Mutating a nanobody against an HK97 gp10 family phage protein

Target, an HK97 gp10 family phage protein: MAADIDRIVVNTEKRMLLVMKQSLINAINEMQTPVGKGGKMRVDTGFLRASGQASLNGMPSGPSMKPKEGSFDWSSTQTEATIGSMQFGAVLHWAWTANYARYREAYDGFMYSTLQNWQQIVDKVVAEAKARFP

Starting nanobody, numbered sequentially along its chain: QVQLQESGGGLVQAGGSLRLSCAASGTTSSINLSGWYRQAPGKERELVASIDNNGRTSYADSVKGRFTISRDNAKNTVYLQMNSLKPEDTAVYYCAVGRLGRGRIPFLEFYWGQGTQVTVSS

Folding the sequences together gives this model.
């Protein structure tokens, strides 16, 4: 009886945490979506997009100036791993370290516009979770 | 580092009211995006109410007309006024907030609290 109630409570908390984690992942992926793929981030060299990082240990650090050579790709792998490790009470930090990022956000609004749609992002995650765990 | 403290939960009779508070401490910046979530055992997780950086609010259909989200930027506090409470509103309520910086580096910081229990009896 008591063990079953405790297990039910723990499972409920895990489900809420999963919704919040997935909602953050989806929001960051939307922010990182290039204009050519339906997003708002204009991509030239790719450095702005590649400079986006998640951290649980304070503001991300990374290159502020584009390296002279190389291609710049971004993958959600590090972000998903970082968010996946979150516990209640943790703070997610996400930032673009490129030194011109603030001007691009001011013009294109890829972060601002995504967060205006936060309710829709969460609603979609809840619907998908409901389909998988009726 | 920002810390969130939810308060204002408890036991209330059906038809009654509660006001939840979510106070952020440890930050020098205003809260920009806030939401209240709830979870009851055996029920769907639900975003109950949100308020964005322009003060635009949104509500779940199940609470429209009964619940009001508001924000006091001077106190870095988000409120959820819950009126005409029903037994179906019984849940743990979680506050989550986002802080947006548009200064030197654009950033998002996202925080959530530990939850506060609301119990509505018939």
């Amino acid at each position: 009886m008591a063990a079953d109630i405790d297990r039910i409570v723990v499972n409920t908390e895990k489900r809420m945490l999963l919704v919040m984690k997935q909602s953050l992942i989806n929001a960051i992926n939307e922010m990182q979506t290039p204009v050519g793929k339906g997003g708002k981030m204009r991509v030239d060299t790719g450095f702005l997009r590649a400079s986006g990082q998640a951290s649980l240990n304070g503001m991300p650090s990374g290159p502020s100036m584009k390296p002279k050579e190389g291609s710049f790709d971004w993958s959600s792998t590090q972000t998903e791993a970082t968010i996946g490790s979150m516990q209640f009470g943790a703070v997610l930090h996400w930032a673009w370290t490129a030194n011109y990022a603030r001007y691009r956000e001011a013009y294109d609004g890829f972060m601002y516009s995504t967060l205006q749609n936060w309710q829709q992002i969460v609603d979609k995650v809840v619907a998908e979770a409901k389909a998988r765990f009726p | 580092q920002v810390q969130l403290q939810e308060s204002g939960g408890g036991l209330v009779q059906a038809g009654g009211s509660l006001r939840l508070s979510c106070a952020a401490s440890g930050t020098t910046s205003s809260i920009n995006l806030s939401g209240w979530y709830r979870q009851a055992p055996g029920k769907e997780r639900e975003l109950v109410a949100s308020i964005d950086n322009n003060g635009r609010t949104s509500y779940a259909d199940s609470v429209k007309g009964r619940f009001t989200i508001s924000r006091d930027n001077a106190k870095n506090t988000v409120y959820l006024q819950m009126n005409s409470l029903k037994p179906e509103d019984t849940a743990v309520y979680y506050c989550a907030v986002g802080r947006l910086g548009r200064g030197r580096i654009p950033f998002l910081e996202f925080y959530w609290g530990q939850g506060t229990q609301v119990t509505v009896s018939s």

Nothing was measured in a lab: every structure and outcome here was a computed prediction.

The first candidate was L33I+N54Y+R99E+F107Y. Binder L33 lay against target L115 and W118, and binder F107 against target M59 and A95, while binder N54 and R99 made little contact. It was flagged as probably looser than the starting template. Binder Y54 reached target Q116 and the other mutated sites behaved as before, but binder P106 lost target E105, perhaps reflecting a shift in CDR3.

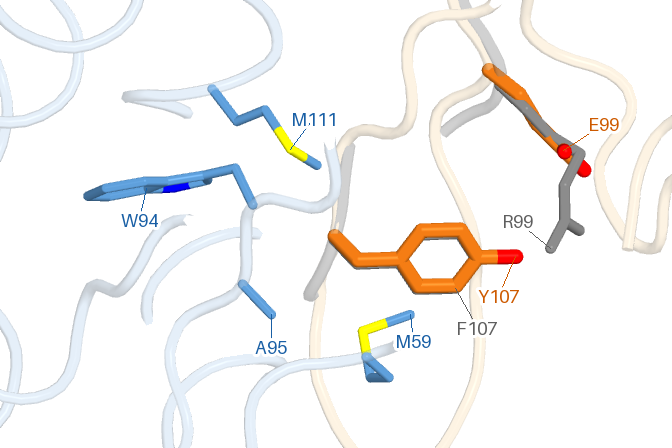
F107Y and R99E with target M59, W94, A95 and M111, showing old side chains in gray, new ones in orange and target residues in blue. The close-ups each come from a single predicted structure, whose polar contacts are dashed; the description keeps to bonds found in a majority of the models.

L33P+G103P replaced the leucine on target L115 and W118 and a glycine that grazed target R102. The predicted interaction suffered badly, and no reliable binding pose emerged. Proline restricts the backbone and removes its hydrogen-bond donor, so either mutation could have distorted a loop.

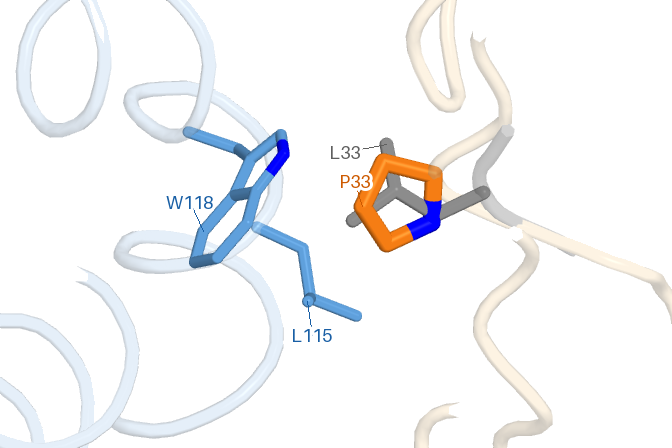
L33P with target L115 and W118.

I105L+Y111F changed an isoleucine that skimmed target A95 and W96 and a tyrosine resting on target V91. This variant was predicted to bind worse. Binder L105 met target T97 and the phenylalanine stayed on V91, but binder P106 lost its backbone hydrogen bond to target W96, and binder S58 and E109 lost some packing. Even these conservative changes may have displaced the loop.

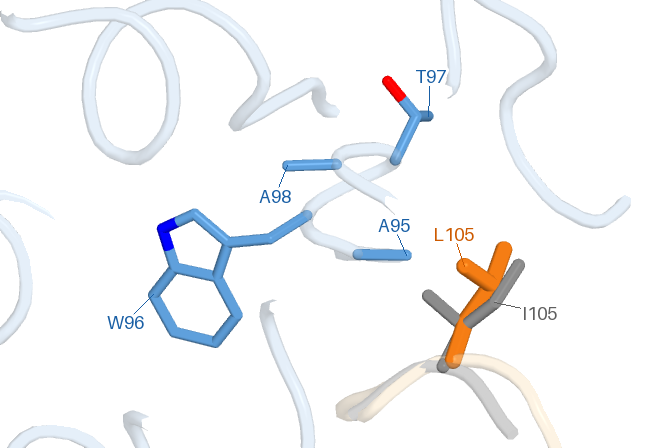
I105L with target A95, W96, T97 and A98.

Next came N54I+R102H+L108F+F110M. Binder N54 brushed target Y112 and Q116, and binder R102 formed a salt bridge with target E105. Binder L108 touched target L115, and binder F110 touched target L24 and W118. The computed call was better, and this became the template.

Binder F108 now reached target I28, M31, W94 and M111 as well as L115. Binder M110 kept its predecessor's partners, and the backbone hydrogen bonds from these positions to target W94 and L92 survived. The isoleucine met target Q116, while the histidine traded the salt bridge for contact with target M111. A larger ring filling a hydrophobic pocket was a plausible source of the gain, though no mutation was tested alone.

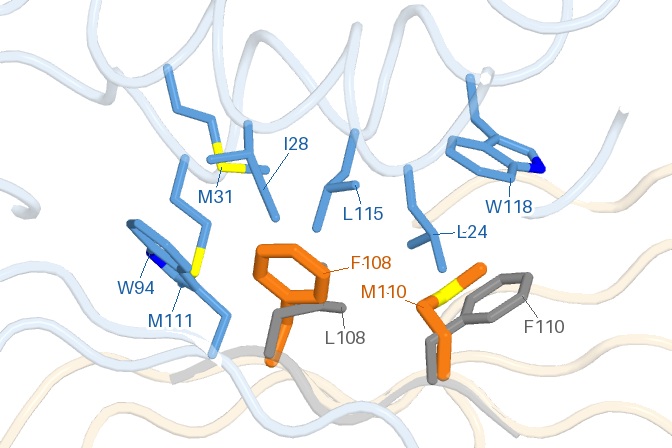
L108F and F110M with target L24, I28, M31, W94, M111, L115 and W118.

D52E+N53L altered CDR2, where the aspartate grazed target Q116 and the asparagine lay against target Y112 and Q116. The modelled grip was tighter than before, so both mutations joined the template. Binder L53 added target L115 to the asparagine's partners, binder E52 remained marginal, and binder W112 gained a backbone hydrogen bond to target G89. Leucine probably suited this partly nonpolar helix surface, although its effect could not be separated from the glutamate's.

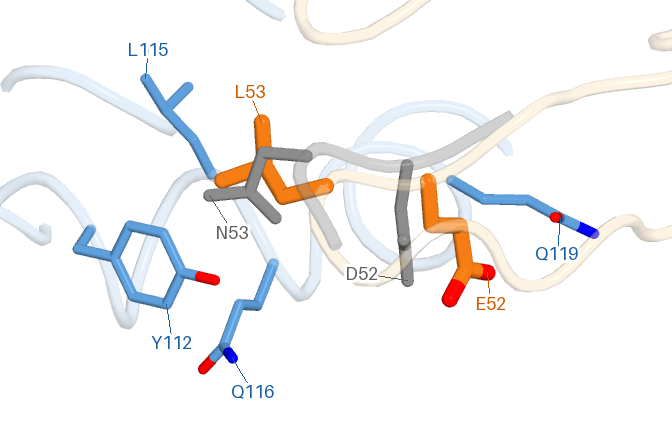
N53L and D52E with target Y112, L115, Q116 and Q119.

L100I+F108Y+E109Q+Y111R changed the leucine on target Y112 and L115, the pocket phenylalanine, the glutamate hydrogen-bonded to target H93 and the tyrosine on target V91. It was flagged as probably much looser than the template. The nanobody docked differently, with its I100 on target T77 and E80 and its Y108 on target G84. A hydroxyl may have been unwelcome in the nonpolar pocket, but any of the mutations could have contributed.

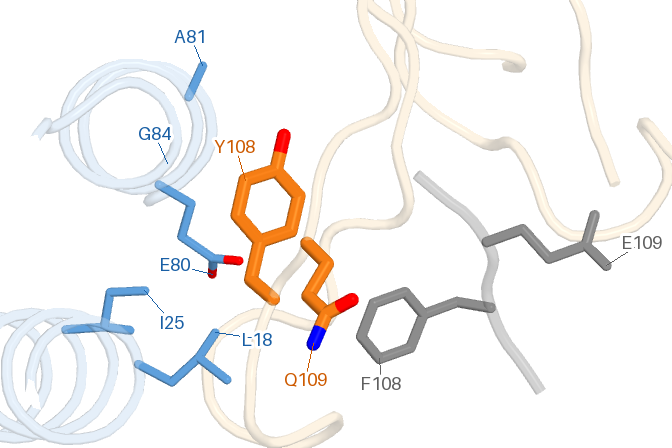
F108Y and E109Q with target L18, I25, E80, A81 and G84, the template overlaid on the candidate's pose.

In L53N+H102G+I105Y+P106L, the CDR2 leucine on target Y112, L115 and Q116 was reverted and a lightly engaged histidine removed. Binder I105 had touched target T97, and binder P106 target W96, A101, R102 and E105. The predicted interaction suffered. Binder Y105 and L106 both reached more of the target, but binder N53 had no steady partner, and binder R45 and W112 lost hydrogen bonds. Extra local packing apparently could not offset losses elsewhere.

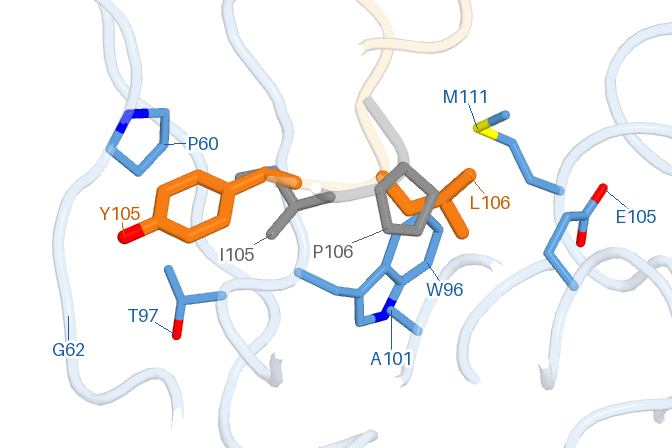
P106L and I105Y with target W96, T97, A101, E105 and M111.

I54W+P106V+F107Y+E109D replaced an isoleucine just within reach of target Y112 and Q116, the proline on target W96, the phenylalanine on target M59 and A95, and the glutamate on target M59 and H93. Binding was predicted to be worse. The tryptophan hydrogen-bonded to target Y112 and the valine added target M111, but the shorter aspartate held only H93, and binder W112 lost its bond to target G89. Reduced reach at 109 or lost rigidity at 106 may have outweighed the gains.

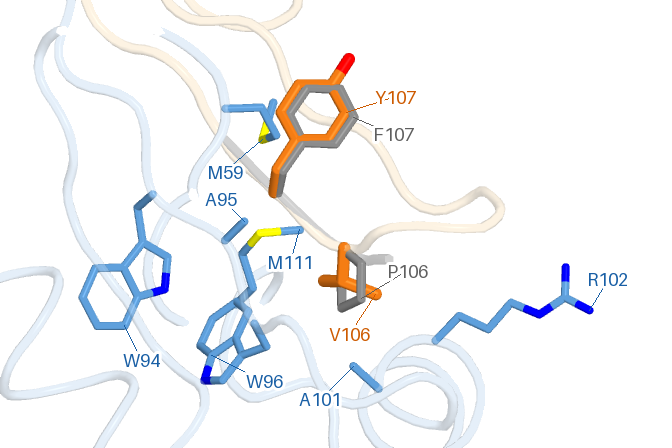
P106V and F107Y with target M59, A95, W96, A101, R102 and M111.

L53F+P106Y+F108L+E109I changed the leucine on target Y112, L115 and Q116, along with the CDR3 residues hydrogen-bonded to target W96, W94 and H93. The computed call was far worse. In an altered pose, binder Y106 sat on target V91, binder I109 on target R102 and M111, and binder F53 on nothing consistently. Binder L108 still bonded to the backbone of target W94 but leaned on target H93, suggesting that the loop no longer fitted in its earlier arrangement.

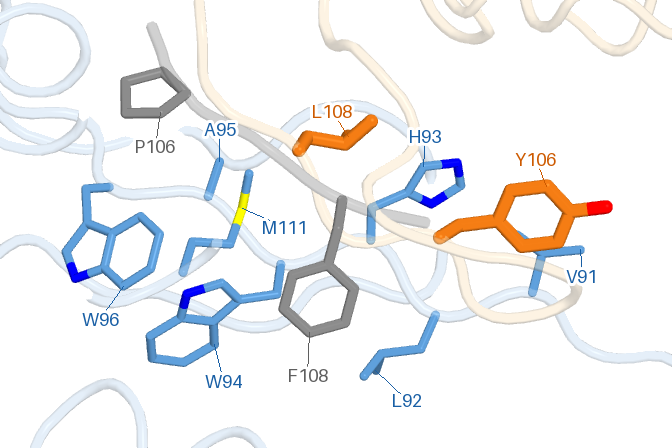
F108L and P106Y with target V91, H93, W94, W96 and M111.

I105E+F107M replaced the isoleucine on target T97 and the phenylalanine on target M59 and A95. The modelled grip was much looser than before. The glutamate only grazed target R102, despite their opposite charges, and the methionine made only glancing contacts. Losing nonpolar packing at both positions was a likely cause.

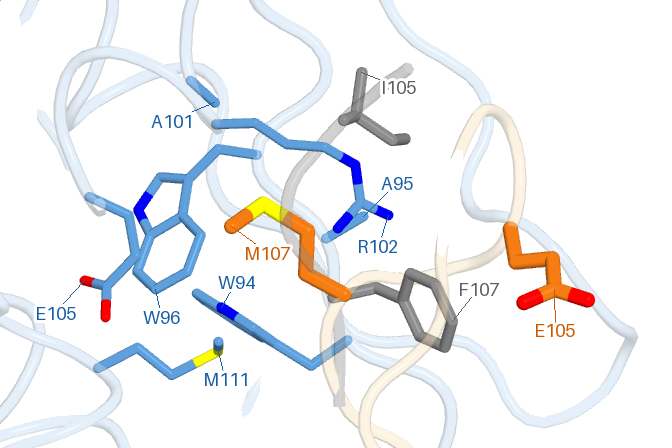
F107M and I105E with target W94, A95, R102 and M111.

L33W+F108L enlarged the leucine touching target W118 and reverted the phenylalanine in the pocket. It was flagged as probably far looser than the template. The tryptophan stayed on W118. Binder L108 kept its backbone bond, but its side chain reached only target L115, and binder L53 came away from its helix. An underfilled pocket, crowding by tryptophan, or both could have been responsible.

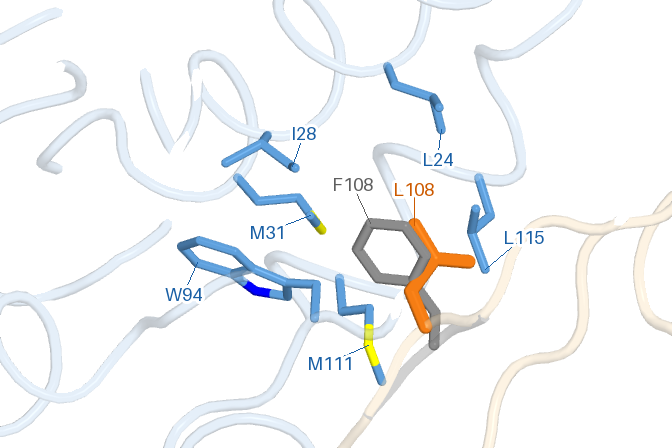
F108L with target I28, M31, W94, M111 and L115.

G101Q+F107L changed a glycine that brushed target M111 and the ring lying on target M59 and A95. The predicted interaction suffered severely. The nanobody could not be placed with confidence, leaving no contacts to explain why. The loop may have needed glycine's flexibility or phenylalanine's broad face.

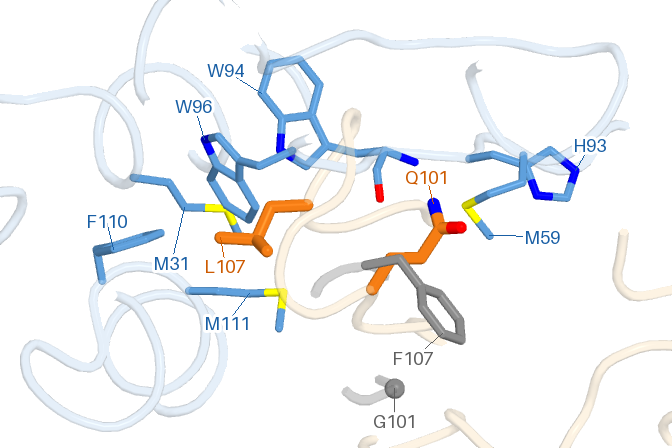
F107L and G101Q overlaid on the template's pose, with target M59, H93, W94, W96 and M111.

L33F+I54L+F108I+E109L replaced the leucine on target W118, the isoleucine near target Y112 and Q116, the pocket phenylalanine and the glutamate bonded to target H93. This variant was expected to bind far worse, and it gave no dependable pose. Isoleucine may have fitted the pocket poorly, and a leucine side chain could not have supplied the glutamate's hydrogen bond.

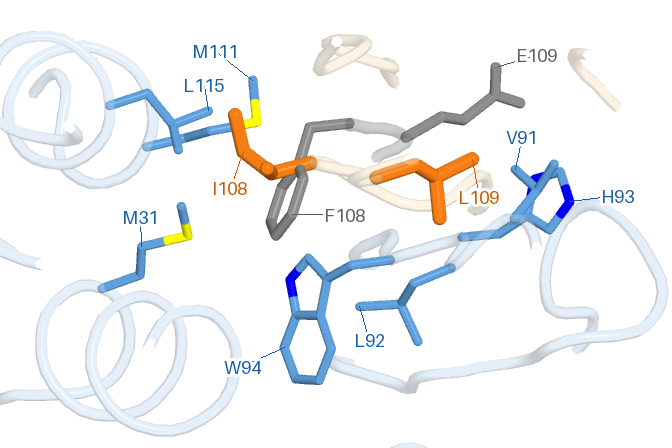
F108I and E109L overlaid on the template's pose, with target M31, H93, W94, M111 and L115.

L53N+H102R+E109D+M110F reverted the leucine on target Y112, L115 and Q116, the histidine near target E105 and the methionine on target L24 and W118, and shortened the glutamate on target M59 and H93. The computed call was far worse. The salt bridge to E105 returned and the phenylalanine added target M20, but the asparagine disengaged, the aspartate lost M59, and binder L33 left target W118. Binder F108 was still present, so it apparently could not sustain the interface alone.

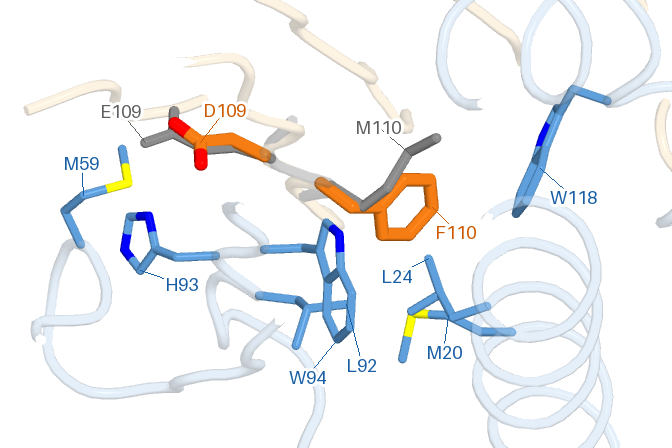
M110F and E109D with target M20, L24, M59, H93 and W118.

I54L+G103N+R104V+F108I changed the pocket phenylalanine along with peripheral residues: binder I54 near target Y112 and Q116, and binder G103 and R104 near target R102. The modelled grip was much looser than before, with no trustworthy pose. Loss of the ring was again a suspect, though replacing a loop glycine could also have mattered.

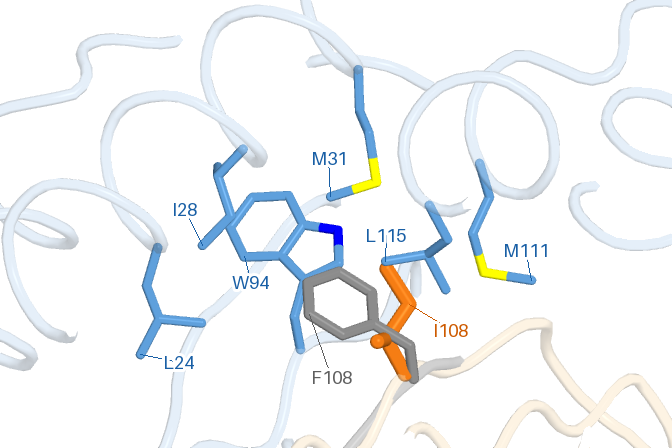
F108I with target L24, I28, M31, W94, M111 and L115.

The best design was therefore the fifth candidate, carrying D52E+N53L+N54I+R102H+L108F+F110M. It was predicted to bind far better than the starting nanobody, with moderate confidence in its modelled interface.

Final nanobody: QVQLQESGGGLVQAGGSLRLSCAASGTTSSINLSGWYRQAPGKERELVASIELIGRTSYADSVKGRFTISRDNAKNTVYLQMNSLKPEDTAVYYCAVGRLGHGRIPFFEMYWGQGTQVTVSS

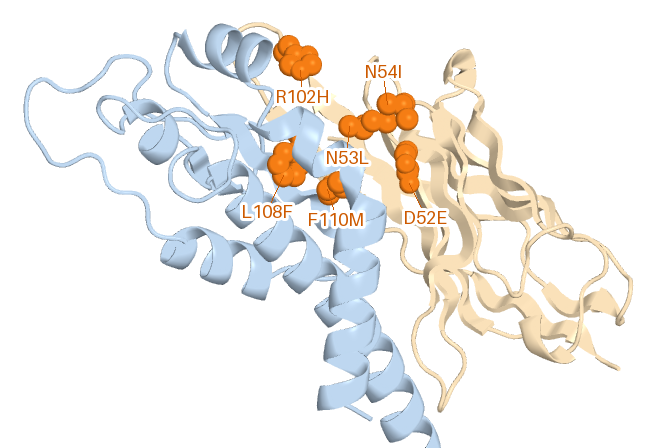
The final complex, with the target in pale blue, the binder in pale orange and side chains that differ from the start as orange spheres.

The predictions favored a CDR3 running alongside the target's strand, with binder positions 106, 108 and 110 making backbone hydrogen bonds to target W96, W94 and L92. The preferred binder side chains were phenylalanine at 108 for the hydrophobic pocket, isoleucine, proline and phenylalanine at 105 to 107, a glutamate at 109 long enough to span target M59 and H93, and nonpolar methionine at 110. Outside CDR3, they favored leucine at 53 against target Y112, L115 and Q116, and leucine at 33 against target W118, supported by the unmutated framework residues Y37, R45 and W112.

Because mutations always came in groups, each preference remained an inference. The predictions disfavored combinations that replaced binder L33, P106, F107, F108 or E109, gave up the glycines at 101 or 103, or returned position 53 to asparagine. They favored preserving the strand pairing and its surrounding nonpolar packing over adding bulk or a salt bridge at the edge.